The target is Activator of Hsp90 ATPase homologue 1/2-like C-terminal domain-containing protein, from the Bacteroidota/Chlorobiota group.

Target sequence: MHTNHQSKYQTIIKAPIEKVWNALTNPEIVKQYFFGSNQETDWAVGSPILWTGEYEGTTYVDKGVVLEFLPNKKLSFSYLSSWSGLEDKPENYLLVSYEVNKTENGTELTITQSNYDEEKAKHSEENWGVVIDGLKKLVE

Starting nanobody, numbered sequentially along its chain: QLQLVESGGGLVQAGGSMRLSCAASRNIRYLIVGWHRQAPGKQRELVAKISESYIEYADSVKGRFTISRDNTKNTVYLQMNSLKVEDTAVYYCAASRPLSGLDYWGQGTQVTVSS

Co-folded model of the target and the binder:
Amino acid sequence: MHTNHQSKYQTIIKAPIEKVWNALTNPEIVKQYFFGSNQETDWAVGSPILWTGEYEGTTYVDKGVVLEFLPNKKLSFSYLSSWSGLEDKPENYLLVSYEVNKTENGTELTITQSNYDEEKAKHSEENWGVVIDGLKKLVE
Amino acid sequence: QLQLVESGGGLVQAGGSMRLSCAASRNIRYLIVGWHRQAPGKQRELVAKISESYIEYADSVKGRFTISRDNTKNTVYLQMNSLKVEDTAVYYCAASRPLSGLDYWGQGTQVTVSS
């Protein structure tokens, strides 16, 4: 699994930790802020996690495996984009983690992700900011 | 495969206005699209980003620049008002899919603001 060039996005969400966790793990909510992506998983460690949708009439399927799932605390999964052009091999999968912590004024969310290079790491952090601002509008 | 073509750049006097366009060859509705700029001798910096539910501006352009999009034309616009000499740069359109880490860049359009 590719673990280099990590990016980190961290923010405070003005909502209870259980509501934030539900927004991260409930496919019906995820679809609303993750640009129509269908999150398909049972959140069992070792089980698949898929991210599917349509782009110009063609179905895309990004795939990975659930690596950790600690409700209201942490989850992680491996991830390979169907657009990467890379072979479906363990060394080509990226690592993605969500961590939540209760704070005095809400929930601290930390998202970390490995990336293929440093430029992609910078863009990944920026893109997570866009995604999570959409989540904030739903839960705050 | 996704192609981005910037247009609308050129020479403008300080205090003037200019509108940039970024035409995409494919549907951009579910992408994050943004404008970046690179001044001579400087690193490329974010100017503005837009998605279906989100708009962000760099502090240096807030109140002067407006990003918008027309999904029926697969086009993103940057309206630049009250231009300053320090806005002089090559402006690039970029689009990305969240999570994938993949992004697409145009070739850029020059904006020159004269005093």

Every structure and binding outcome here is a computed prediction, not a measurement.

The first variant combines Arg26Phe in the binder's CDR1 with Leu99Glu in CDR3, and the predicted effect is unfavorable for binding. Neither it nor the starting design can be placed reliably on the target, so contacts cannot explain the loss. The starting design remains the running best.

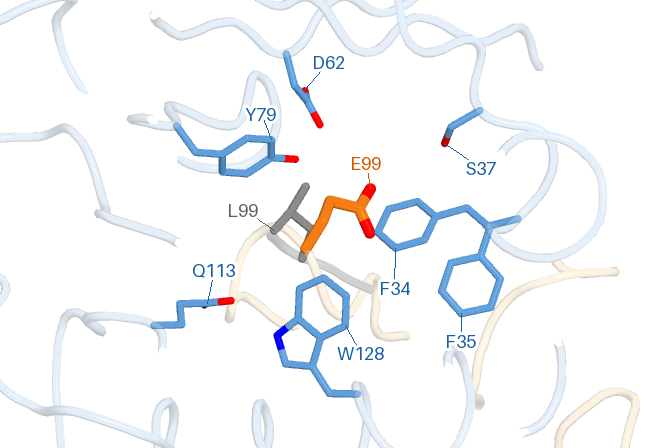
Leu99Glu, with the old side chain in gray, the new in orange, and target residues including Phe34, Asp62, Tyr79 and Trp128 in blue. In every panel, a dashed line is a polar contact in that particular model; the text goes by what most predictions agree on, which may be fewer bonds.

The Arg26Lys variant is expected to leave the binder about as able to bind the target. The positive charge is conserved, the binding geometry stays uncertain, and the edit is not kept.

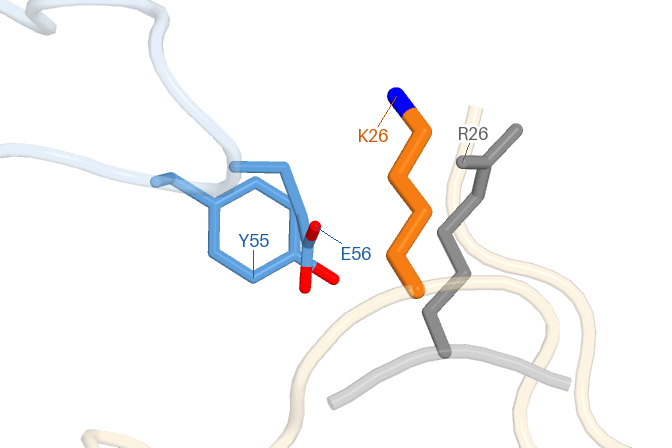
Arg26Lys beside target Tyr55 and Glu56.

With Ser53Lys in CDR2, the binder is predicted to bind much as before. A long cationic side chain here does not settle its placement, and serine stays.

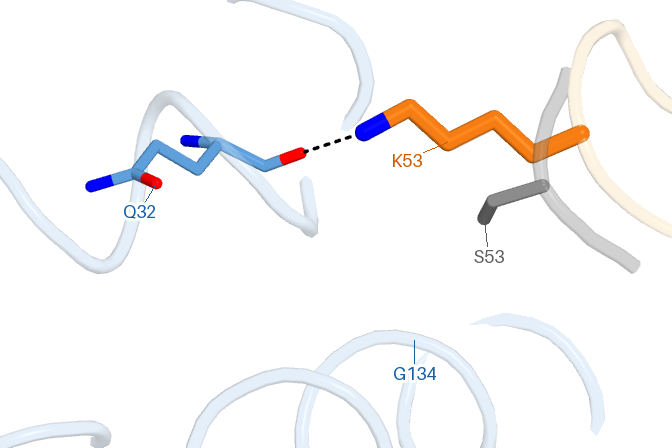
Ser53Lys beside target Gln32 and Gly134.

Ser100Ala with Tyr104Trp, both in CDR3, brings essentially no change from the running best in modelled binding. The pair removes two hydroxyls and enlarges a ring, but yields no dependable contacts to interpret and is set aside.

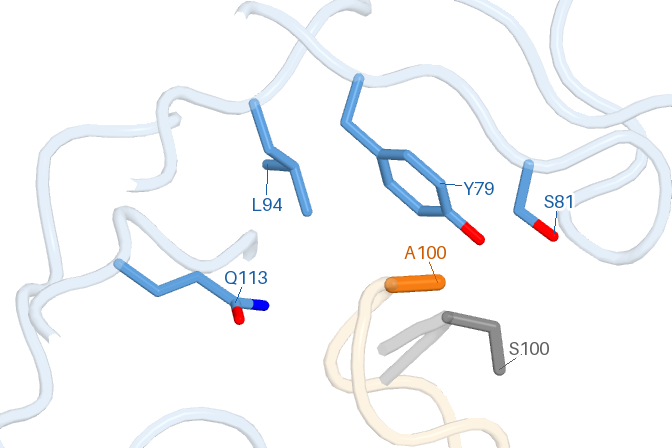
Ser100Ala with target Tyr79, Ser81, Leu94 and Gln113.

Ile32Val and Leu99Tyr together take predicted binding down from the running best. One side chain shrinks while the other becomes a bulky aromatic; with the geometry still unresolved, neither can be singled out, and both are dropped.

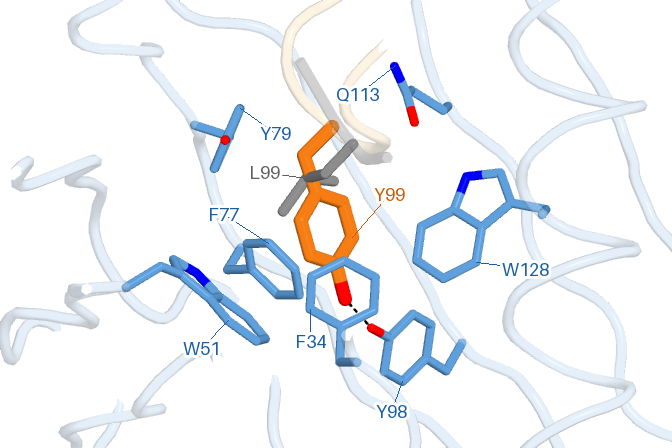
Leu99Tyr among target residues including Phe34, Phe77, Tyr79 and Trp128.

Leu99Ile alone has a favorable effect on predicted binding. The binder now adopts a credible pose, with Ile99 against target Phe34, Tyr79 and Trp128 and its backbone hydrogen-bonded to target Gln113. Leucine and isoleucine are hydrophobic isomers, so the gain probably reflects shape: branching nearer the backbone may suit this aromatic pocket or steady the loop. This variant becomes the running best.

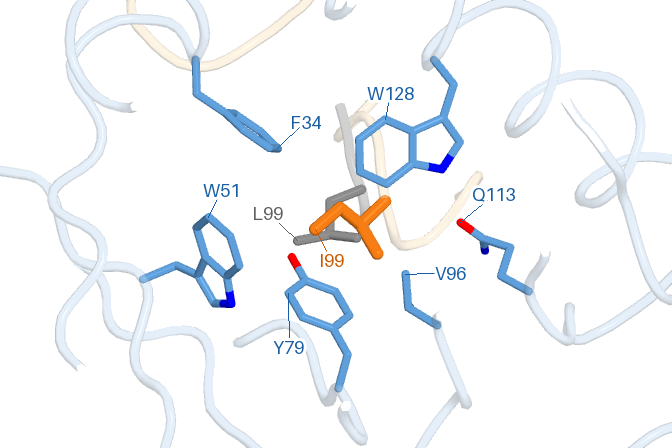
Leu99Ile among target residues including Phe34, Tyr79, Gln113 and Trp128.

The Ser100Asp variant is predicted to be about equally able to bind. The binder's serine only grazes target Tyr79, Ser81, Leu94, Tyr116 and Lys120, whereas aspartate rests against Ser81 and hydrogen-bonds to it. That bond may merely repay the cost of taking water from a carboxylate. Serine is retained.

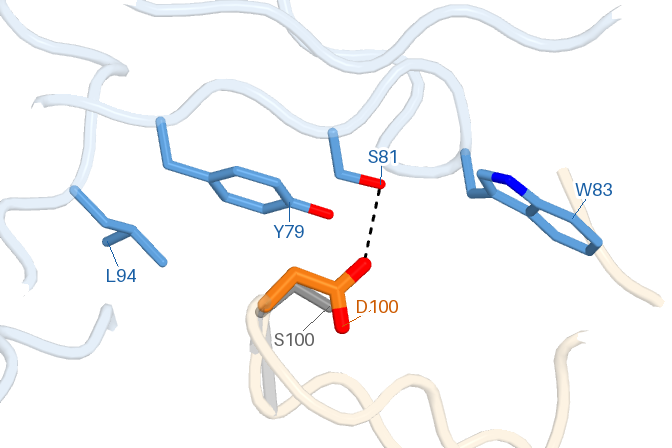
Ser100Asp with target Tyr79, Ser81, Trp83 and Leu94.

Given Leu31Phe in CDR1 and Glu56Leu in CDR2, the binder is expected to bind far more readily. Leu31 meets target Trp83, while the larger phenylalanine ring reaches target Tyr55 as well. Binder Glu56 has no stable partner, but leucine finds a nonpolar one in target Val130. The pose also shifts: binder Tyr30 leaves target Gly53 and Glu54, binder Arg26 meets target Glu56, and the backbone of binder Asn27 hydrogen-bonds to target Tyr55 and Glu56. Added hydrophobic contact plausibly helps, though the credit cannot be divided. Both edits enter the running best.

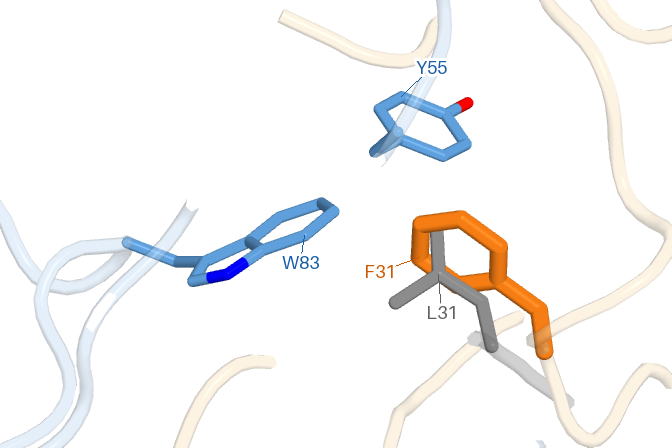
Leu31Phe beside target Tyr55 and Trp83.

Gly101Tyr with Asp103Asn marks a large regression from the running best in computed binding. Tyrosine leans on target Lys120, which glycine only skims, but asparagine gives up the hydrogen bond and close contact that Asp103 makes with target His123, and just brushes Lys120. Losing that interaction, the negative charge or glycine's flexibility could each be costly. Neither edit is kept.

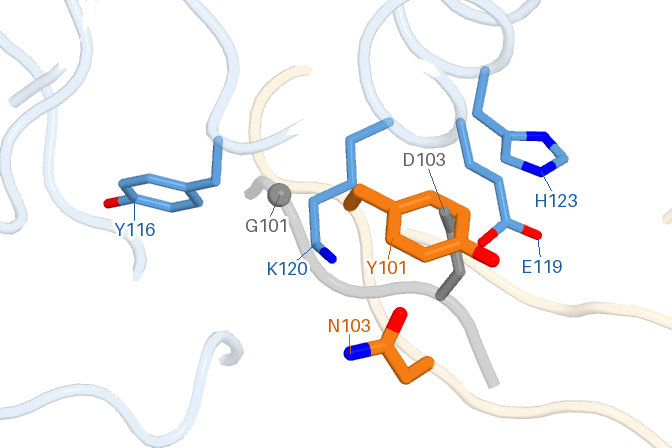
Gly101Tyr and Asp103Asn with target Tyr116, Glu119, Lys120 and His123.

Ser100Tyr lowers predicted binding relative to the running best. The ring lies against target Ser81, Ser84 and Tyr116, where serine makes only glancing contacts. More contact does not itself explain a loss; the bulk may strain the loop beside binder Ile99. The edit is discarded.

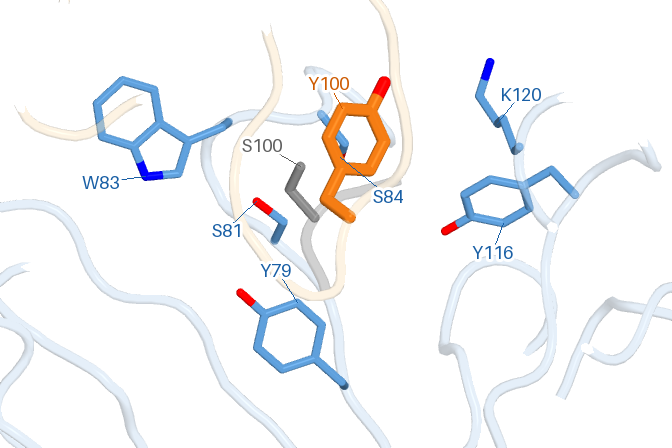
Ser100Tyr among target residues including Ser81, Ser84 and Tyr116.

For Leu102Ser, the computed effect on binding is roughly neutral. Leucine sits against target Trp83 and Ser84, which serine scarcely reaches, suggesting that this side-chain contact contributes little. The running best keeps its leucine.

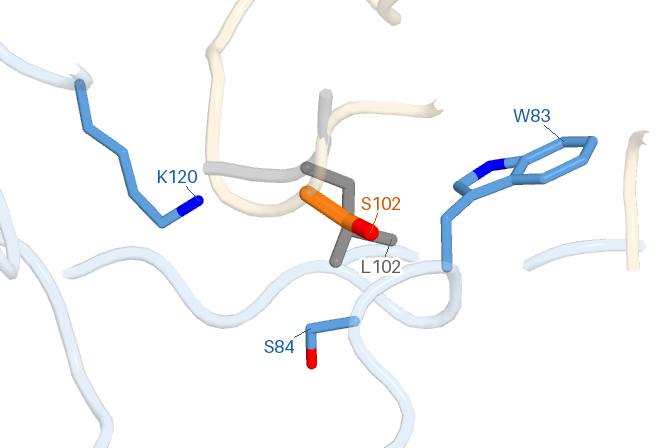
Leu102Ser with target Trp83, Ser84 and Lys120.

The variant carrying Phe31Ile and Ser96Asn is expected to be far less able to bind. Isoleucine retains target Trp83 but loses Tyr55, resembling the earlier leucine, while asparagine preserves serine's hydrogen bond to target Asn127. Binder Arg97 trades hydrogen bonds with target Ser37 and Tyr60 for a salt bridge to Asp62, and binder Tyr104 settles against target Trp83. The missing ring is a plausible cause, although the larger residue at 96 may share responsibility. Both edits are dropped.

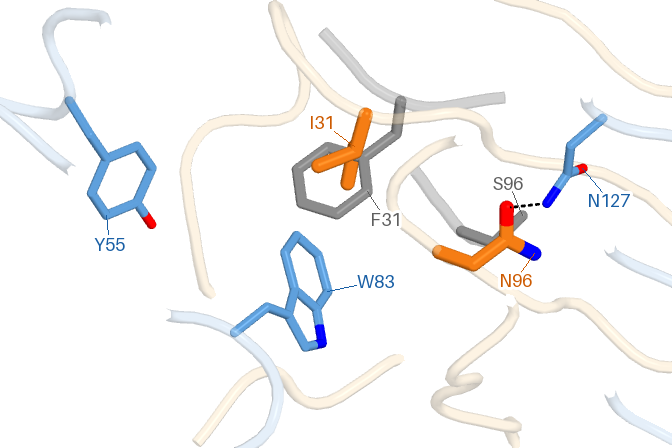
Phe31Ile and Ser96Asn with target Tyr55, Trp83 and Asn127.

With Ile99Glu and Tyr104Ile, the binder is predicted to bind much less readily. Ile99 nestles among target Phe34, Phe77, Tyr79 and Trp128. Glutamate keeps only Tyr79 of these and brings its charge near the likewise negative target Asp62, penalties that hydrogen bonds to Tyr79 and, through the backbone, Gln113 apparently cannot offset. Position 104 loses only a faint contact with target Trp83, so the glutamate is the likelier cause, though CDR1 contacts also rearrange. The running best is unchanged.

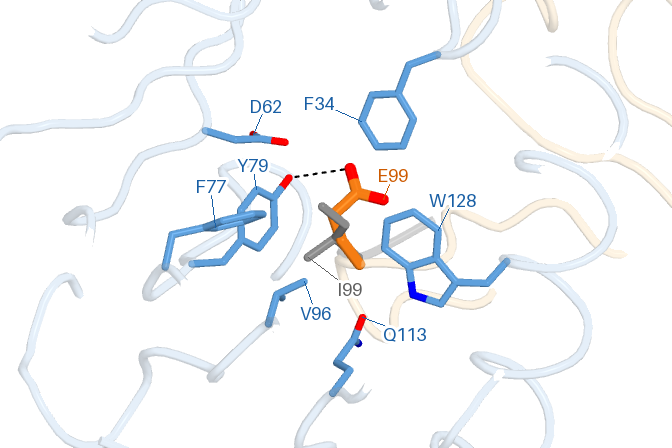
Ile99Glu among target residues including Phe34, Asp62, Tyr79 and Trp128.

Ile32Leu with Leu56Arg amounts to little predicted change from the running best. Leucine at 32 meets the same target residues as isoleucine: Phe35, Asn127 and Val130. Arginine at 56 maintains contact with target Val130, adds Gly129, hydrogen-bonds to Tyr9 and forms a salt bridge with Asp133. Its aliphatic stem may substitute for leucine while its polar bonds gain little over those with water. The pair is not adopted.

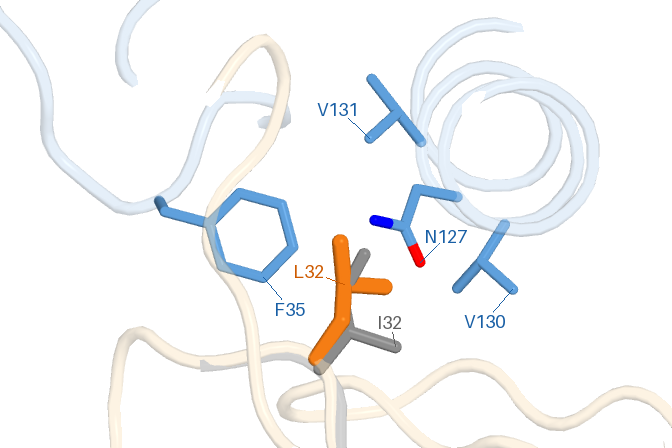
Ile32Leu with target Phe35, Asn127, Val130 and Val131.

Pro98Tyr sends modelled binding below that of the running best. Tyrosine preserves proline's contacts with target Phe34 and Phe35, loses Val131, and hydrogen-bonds to Ser37 and Asp62. Binder Arg97 exchanges its bond to target Ser37 for a salt bridge to Asp62, while binder Ile99 and Arg26 lose contact with target Phe77 and Glu56, respectively. Proline may hold CDR3 in a shape that seats its neighbors, and it stays.

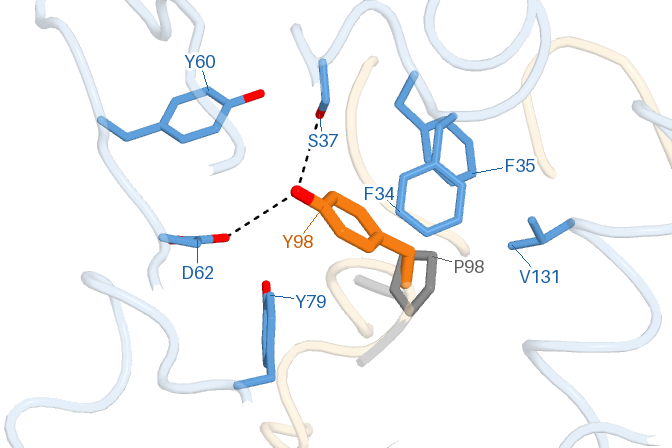
Pro98Tyr among target residues including Phe34, Phe35, Ser37 and Asp62.

Tyr30Asn together with Tyr54Gly is strongly favorable for predicted binding. Position 30 moves from target Phe35 to Tyr55. Binder Tyr54 lies along target Asp133, Gly134 and Lys137 and hydrogen-bonds to the Gly134 backbone, whereas glycine hardly meets this helix. Elsewhere, binder His36 gains a hydrogen bond to target Glu126, binder Lys49 reaches target Val130, and binder Ser53 bonds to the backbone of target Tyr33, although binder Arg97 loses hydrogen bonds. Removing bulky rings may let the surrounding surface fit more closely, but neither edit is tested alone. Both pass into the running best.

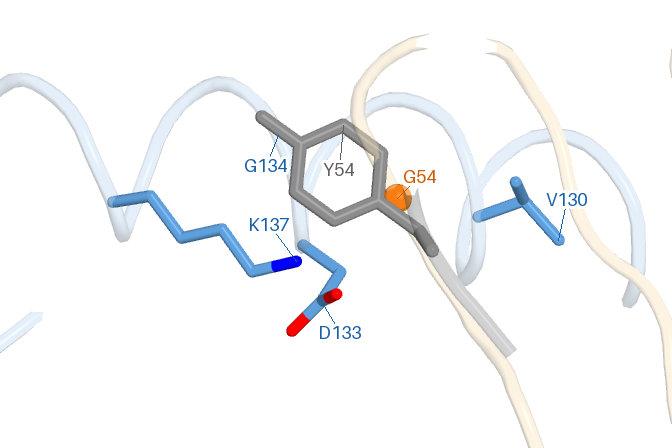
Tyr54Gly with target Val130, Asp133, Gly134 and Lys137.

The Ser100Val variant is expected to leave the binder about as able to bind. Contact moves from target Tyr116 to Ser81 and Ser84. Binder Ile99 gains a backbone hydrogen bond to target Gln113, but binder Leu102 loses its backbone bond to target Trp83, and binder Asp103 its salt bridge to target Lys120. The changes appear to cancel, and serine remains.

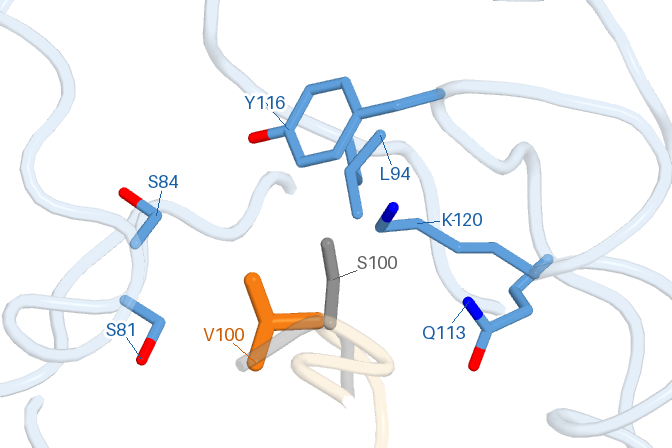
Ser100Val among target residues including Ser81, Ser84 and Tyr116.

Carrying Asn27Met and Ser53Arg, the binder is predicted to bind much as before. Methionine reproduces asparagine's contacts with target Tyr55 and Glu56, probably because the hydrogen bonds use the binder's backbone. Arginine lies against target Gln32 and Tyr33, bonding to the backbone of Gln32 instead of Tyr33 and keeping the backbone link to target Lys137. These look like equivalent arrangements, and neither edit is kept.

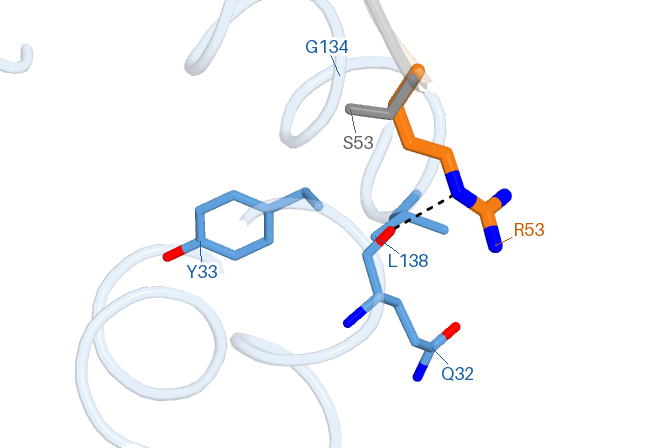
Ser53Arg with target Gln32, Tyr33, Gly134 and Leu138.

The best design overall carries Tyr30Asn, Leu31Phe, Tyr54Gly, Glu56Leu and Leu99Ile. It has a confidently modelled interface and is predicted to bind far better than the starting nanobody.

Final sequence: QLQLVESGGGLVQAGGSMRLSCAASRNIRNFIVGWHRQAPGKQRELVAKISESGILYADSVKGRFTISRDNTKNTVYLQMNSLKVEDTAVYYCAASRPISGLDYWGQGTQVTVSS

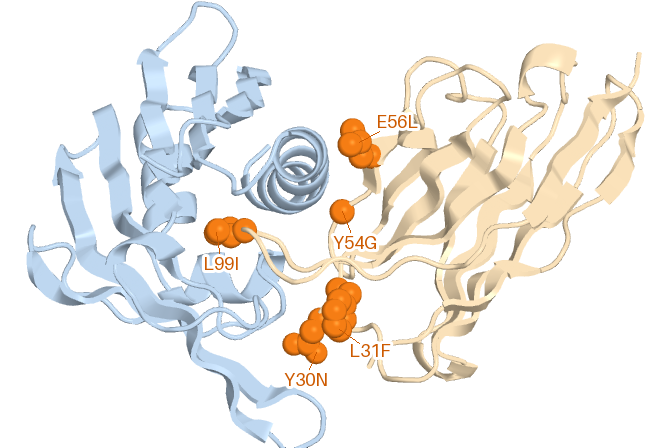
The whole final complex, with the target in pale blue, the binder in pale orange and the side chains that differ from the start as orange spheres.

The predictions favor a binder that fits nonpolar side chains against the target's aromatic residues. The clearest case is binder Ile99, set among target Phe34, Tyr79 and Trp128, with binder Pro98 beside it on target Phe34 and Phe35. Paired edits further support an aromatic ring at binder position 31 spanning target Tyr55 and Trp83, a side chain at 56 with enough aliphatic length to cover target Val130, and smaller residues in place of tyrosine at 30 and 54.

Around these contacts, the favored model has complementary polar groups: binder Asp103 faces target Lys120 and His123, binder Ser96 meets target Asn127, and binder His36 and Lys49 engage target Glu126. Binder positions 27, 53 and 102 tolerate the substitutions tried, as does 100 when the side chain stays modest. The predictions disfavor tyrosine at 98 or 100 and, on the weaker evidence of paired edits, glutamate or tyrosine at 99, loss of the ring at 31, and tyrosine at 101 combined with a neutral residue at 103. Additional hydrogen bonds do not reliably improve predicted binding, which appears to depend more on how closely the loops fit.